Scientist: The target is a Fis family transcriptional regulator from Psychrosphaera: MRKTDKKIDNQIRQILTELCEDYFESVSGFKWLTHLVDYSNFPSSLKVICIFEQQSDIDQFLSFPTTANINQIQLLSVLNKKLTDVAIKIKKLDKLMQFDNEMSCLTEHNGNWANRLKTSY

The starting nanobody, numbered sequentially, is: QVQLVESGGGLVQAGGSLRLSCAASGFTFRKGVMHWYRQAPGKEREWVAAIISSSGYTHYADSVKGRFTISRDNAKNTVYLQMNSLKPEDTAVYYCNVQIYERYGPPEDYWGQGTQVTVSS

Co-folded model of the target and the binder:
Amino acid sequence: MRKTDKKIDNQIRQILTELCEDYFESVSGFKWLTHLVDYSNFPSSLKVICIFEQQSDIDQFLSFPTTANINQIQLLSVLNKKLTDVAIKIKKLDKLMQFDNEMSCLTEHNGNWANRLKTSY
Amino acid sequence: QVQLVESGGGLVQAGGSLRLSCAASGFTFRKGVMHWYRQAPGKEREWVAAIISSSGYTHYADSVKGRFTISRDNAKNTVYLQMNSLKPEDTAVYYCNVQIYERYGPPEDYWGQGTQVTVSS
């Protein structure tokens, strides 16, 4: 990994740690998140995978009865601002955030997140 | 530092039972997925069972369903594998594996040294 890739990776880690502390701490069903990146295709390859307990927790986070996309819109706005502040420009914001859950990993990949992240994303 | 120590292996006749234990230190058991794997001589390591630490949900390989039970005691940081109706084809070294995750970052894999189970006919 090149020095510039390490610096960028450290910046992403800090941004995502702040996002967890500032935003996700109060989000029902949220468990953890990580990023995946191929630095030979950066920033287009950057993905943030948000892990919830169950699919129903994701559905609740992303939908309503009131306003279906408010949580996602706010999350992407905060994340995009933090990325832009360190000169990381994402062209397709709707593809930056992806959602997954523990129960699906358990039944589909025997609870093996390393394998699921490698093969499904 | 995370350490995993398996115990409870041994020699048993077909139809018998064994209970394996995996004692963990250096992490909070409520954050992770615990697994049992096994490896017979000359074969690839095979997944056996998993339990989500926080919820207690379990999943099993087809070859052991109804015979093996995975469980955990979070207070003792210990995961168990109760193996009933043992068959000679269950002969293998059994490995404990833990995938640990924090709010941010990819899961980390930890492995024990293994414990031998030998089922004689």

Colleague: All structures and effects on binding here come from computation, not experiment.

Scientist: What does the swap H35N do? This CDR1 histidine rests against target G111 and hydrogen-bonds to the backbone of N110 and G111.

Colleague: It is predicted to impair binding severely. No reliable pose emerges, perhaps because the shorter asparagine cannot reach that target loop.

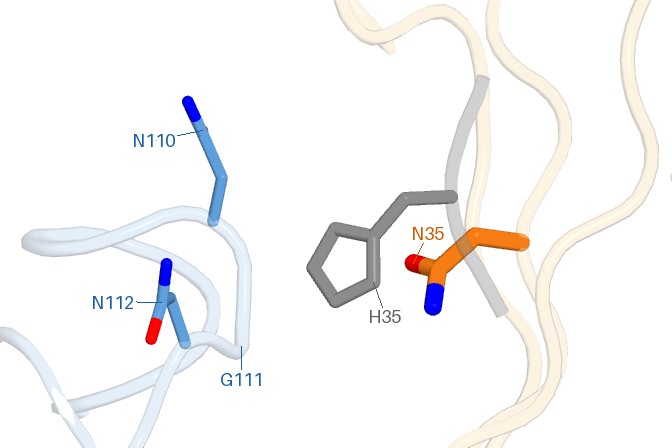
Binder swap H35N near target N110, G111 and N112, with the old side chain gray, the new orange and target residues blue. Dashes in these pictures mark polar contacts in a single prediction; the discussion ignores those that don't recur across predictions.

Scientist: And G105V in CDR3, where glycine pairs backbone to backbone with target L33?

Colleague: That candidate is far inferior by the score, again without a dependable pose. A branched side chain probably crowds the close approach to the target strand.

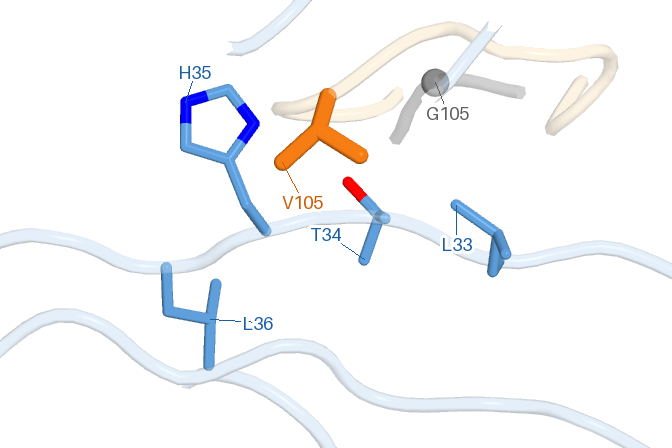
G105V, laid onto the earlier pose, beside target L33, T34, H35 and L36.

Scientist: Suppose G105Q comes with Y104H. The tyrosine lies against target R13, L16, L33 and T34 and hydrogen-bonds to target H35.

Colleague: The pair is much less likely to bind, by the model. Histidine keeps R13 and L16 and hydrogen-bonds to R13 and T17, but loses the strand, while glutamine gives up the L33 pairing. Binder R103 gains a salt bridge to target E21, apparently too little compensation.

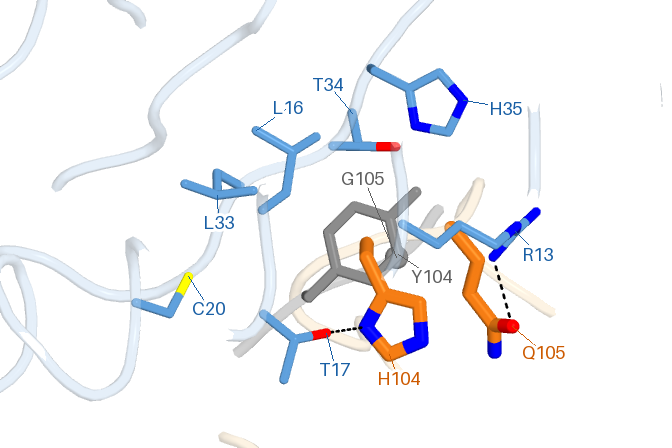
Y104H and G105Q among target R13, L16, T17, L33, T34 and H35.

Scientist: What about H35Y, at the binder histidine facing target N110 and G111?

Colleague: The swap is predicted to impair binding. Tyrosine meets target L106 instead, and binder Q99 loses target N112. With asparagine also faring poorly, histidine's size seems to suit this spot.

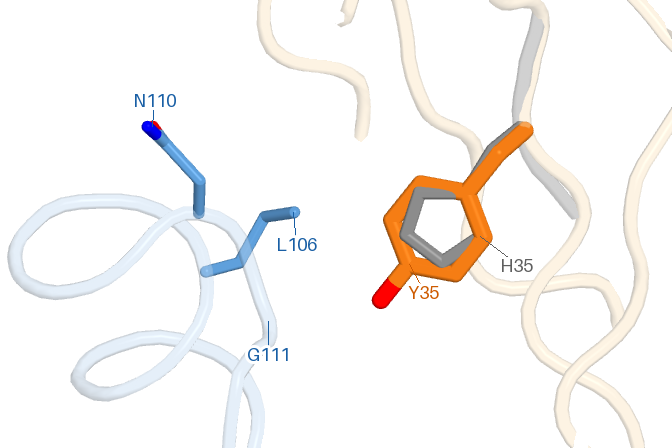
H35Y near target L106, N110 and G111, with the old binder laid onto the new pose.

Scientist: In CDR2, I52 touches target E102 and L106, and Y57 touches target M103. How do I52P and Y57H fare together?

Colleague: They leave the score about level, so the template, our best design so far, stays. Proline only grazes target E53, and histidine has no lasting contact. Binder H59 picks up target M103 and binder P106 reaches target W32, which may offset the losses.

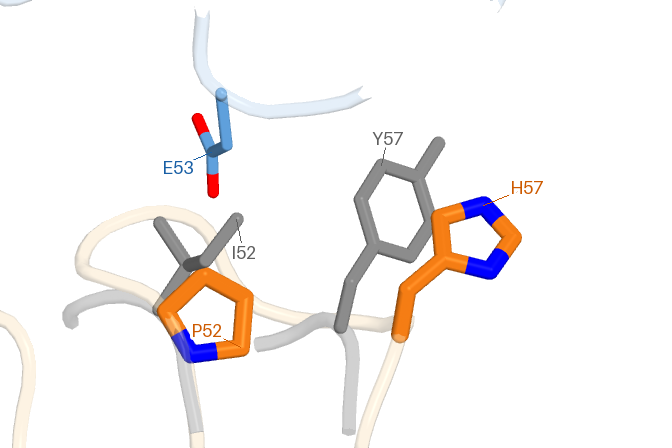
I52P and Y57H near target E53, with the old binder laid onto the new pose.

Scientist: What if Y57, on target M103, becomes Y57F, alongside S53I, where serine has no stable contact?

Colleague: This candidate is superior by the score and becomes the template. Phenylalanine spreads across target M103, L106 and T107, while I53 makes no lasting contact and binder H35 loses its hydrogen bonds. A ring without the hydroxyl plausibly suits this largely nonpolar helix face, though neither swap appears alone.

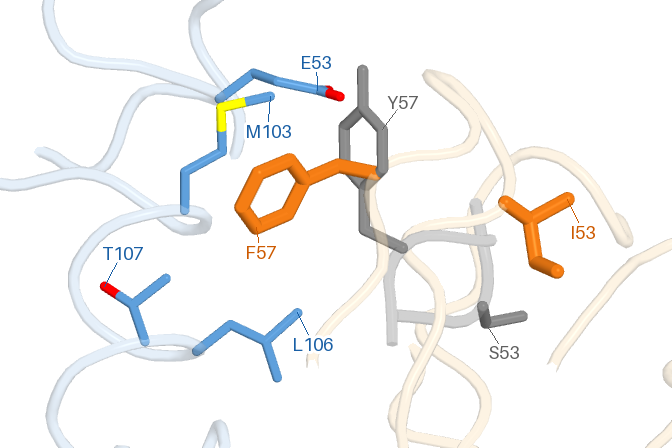
Y57F and S53I with target E53, M103, L106 and T107.

Scientist: How about P106H in CDR3? The proline sits against target W32.

Colleague: It is predicted to improve binding and is carried forward. Histidine hydrogen-bonds to target T34 and leans on target H35, and the binder's own H35 regains its hydrogen bonds, although some CDR2 packing goes. The polar ring probably helps by offering the strand a bond that proline cannot.

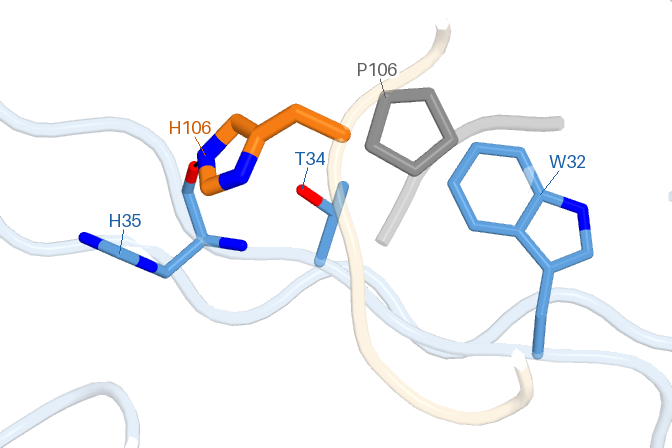
P106H beside target W32, T34 and H35.

Scientist: Take I52K with S54W. The isoleucine contacts target E102 and L106, and the serine hydrogen-bonds to target K31.

Colleague: By the model, that is far less likely to bind, and no trustworthy pose appears. Charge beside L106 or bulk in place of serine could be responsible.

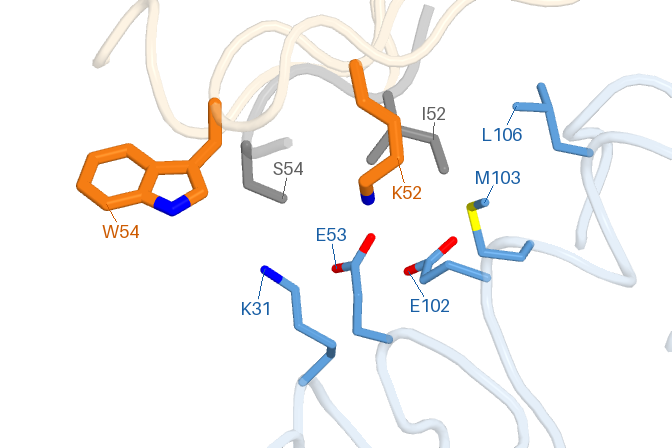
I52K and S54W near target K31, E53, E102, M103 and L106.

Scientist: And S54R, at that same serine, with R103H? The CDR3 arginine lies along target C20 and F30 and pairs with the L33 backbone.

Colleague: The score rates it far inferior. R54 forms a salt bridge with target E53, and H103 keeps C20 and the backbone pairing but loses F30. Nearby CDR3 contacts with target W113 and A114 also go. Arginine's reach at 103 may matter, but the swaps cannot be separated.

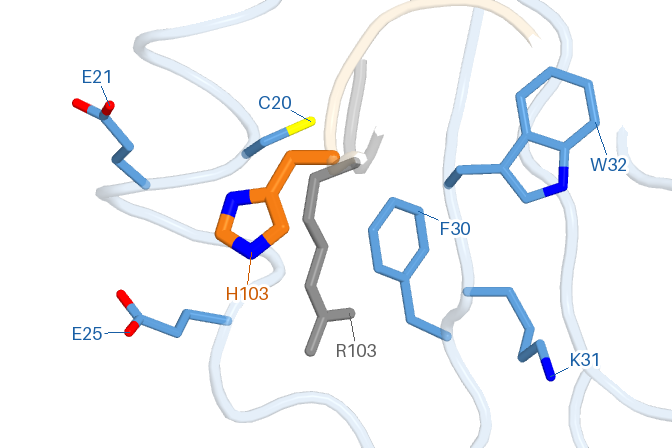
R103H among target C20, E21, E25, F30, K31 and W32.

Scientist: What happens with Y101N and Y104H? Y101 touches target W32 and W113 and hydrogen-bonds to target E102, while Y104 spans the target's R13 helix and L33 strand.

Colleague: Together they are predicted to impair binding. Asparagine retains only W32. Histidine keeps most of the tyrosine's partners, including the bond to target H35, but loses T34. The smaller side chains may cover too little surface.

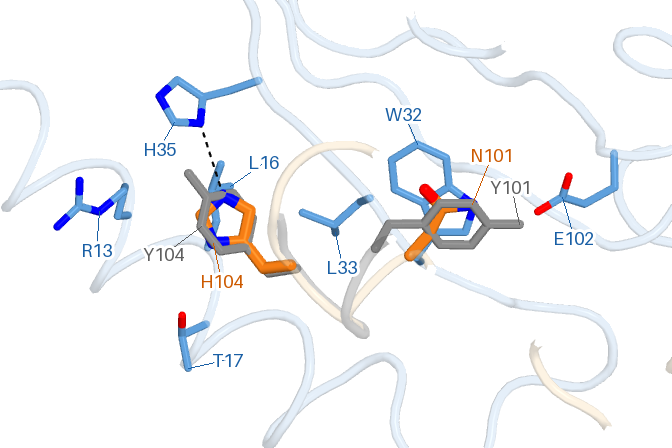
Y104H and Y101N with target R13, L16, W32, L33, H35 and E102.

Scientist: Consider S55R with G105L. The serine hydrogen-bonds to target E53, and the glycine's backbone now bonds to target L33 and T34.

Colleague: That candidate is inferior by the score. Arginine forms salt bridges with target E53 and D57 and a hydrogen bond with Q54, but leucine forfeits both backbone bonds. I suspect the lost strand pairing outweighs the charge pairs.

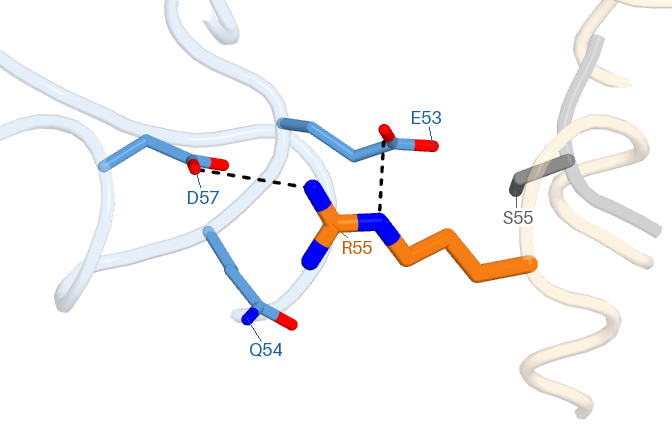
S55R beside target E53, Q54 and D57.

Scientist: And R103L with G105K, replacing the arginine on target C20 and F30 and that strand-pairing glycine?

Colleague: The model makes binding much less likely. Leucine holds C20 and the L33 pairing but drops F30. Lysine merely brushes the strand, and binder H106 loses its bond to target T34. Every replacement of G105 disrupts its pairing, suggesting there is no room for a side chain.

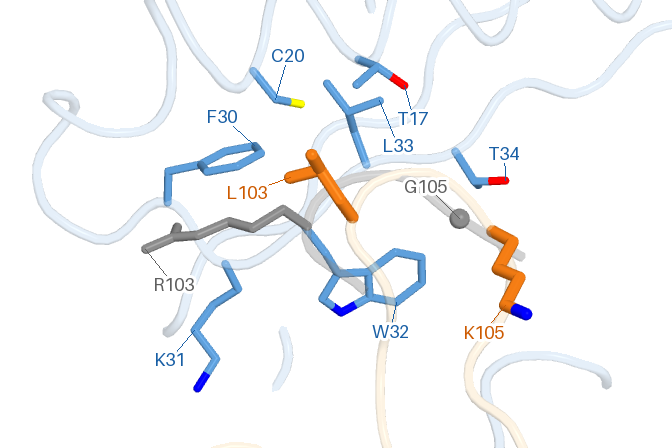
R103L and G105K near target C20, F30, W32, L33 and T34.

Scientist: What about the binder's own E102, which only skims target W32, becoming E102N?

Colleague: It is predicted to impair binding. Asparagine skims W32 just as lightly, so local contacts don't explain this. Elsewhere, CDR2 gains packing while binder H35 loses its hydrogen bonds.

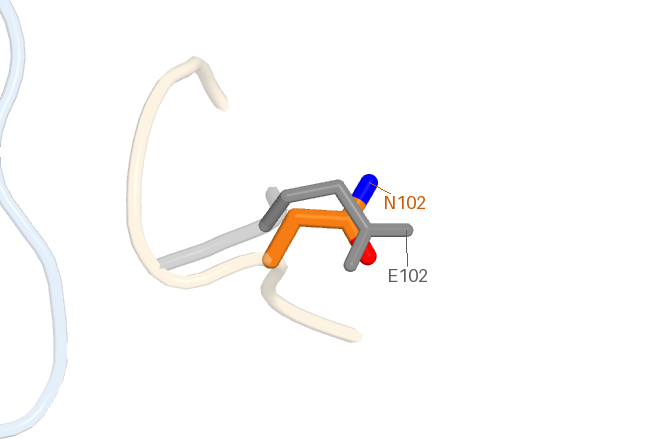
Binder swap E102N, with no target residue close enough to be drawn.

Scientist: How does I100V with Y101I do? I100 has no consistent contact, while Y101 engages target W32, W113 and E102.

Colleague: The pair is more likely to bind, by the model, and becomes the template. Valine now touches W32, although I101 holds nothing steadily. Binder R103 gains a salt bridge to target E25, and framework W47 bonds to the target N110 backbone. The loop may settle differently, and Y101's contacts evidently aren't essential.

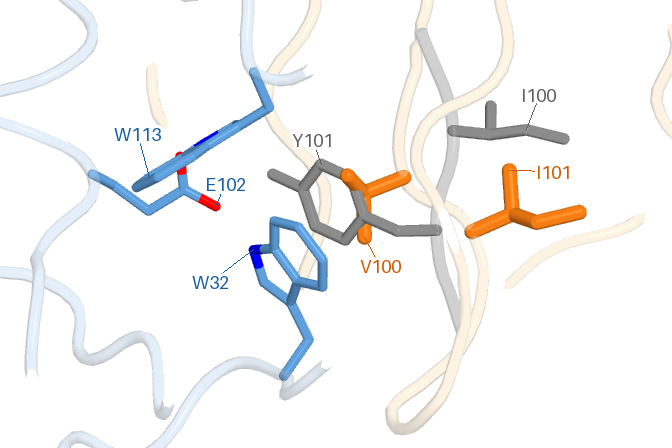
Y101I and I100V near target W32, E102 and W113.

Scientist: And G32F with H59Y? The CDR1 glycine has no persistent contact, and the CDR2 histidine lies on target L106 and T107.

Colleague: They are far inferior by the score. F32 finds no partner, and Y59 keeps the same ones. In CDR3, I101 gains target W32 and W113, but V100 and P107 lose W32 and Q99 loses target A114. The added bulk may displace that loop indirectly.

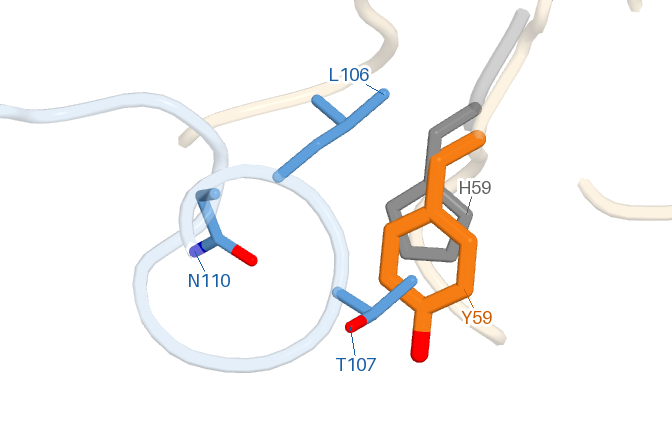
H59Y beside target L106, T107 and N110.

Scientist: Which design comes out best?

Colleague: The one carrying S53I, Y57F, I100V, Y101I and P106H. It is far superior to the start by the score, with a confidently modelled interface: QVQLVESGGGLVQAGGSLRLSCAASGFTFRKGVMHWYRQAPGKEREWVAAIIISSGFTHYADSVKGRFTISRDNAKNTVYLQMNSLKPEDTAVYYCNVQVIERYGHPEDYWGQGTQVTVSS

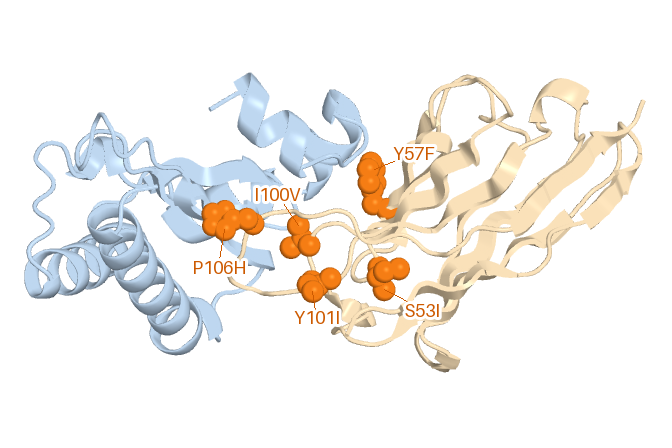
The final complex, with the target pale blue, the binder pale orange and side chains differing from the start as orange spheres.

Scientist: So what does this target want from a binder?

Colleague: The predictions favor a CDR3 that pairs with the target strand at L33 and T34, using glycine at 105, a long arginine at 103, tyrosine at 104 and a hydrogen-bonding histidine at 106. Nonpolar V100 and P107 cover target W32.

On the target's M103, L106 and T107 helix face, they favor binder I52, F57 and H59, with a nonpolar ring at 57. Binder H35, W47 and Q99 hold the target's N110 to N112 loop, and small polar S54 and S55 meet target E53.

They argue against any side chain at binder 105, resizing binder H35, or swapping binder E102 for asparagine. Salt bridges gained while the strand pairing is lost do not rescue predicted binding.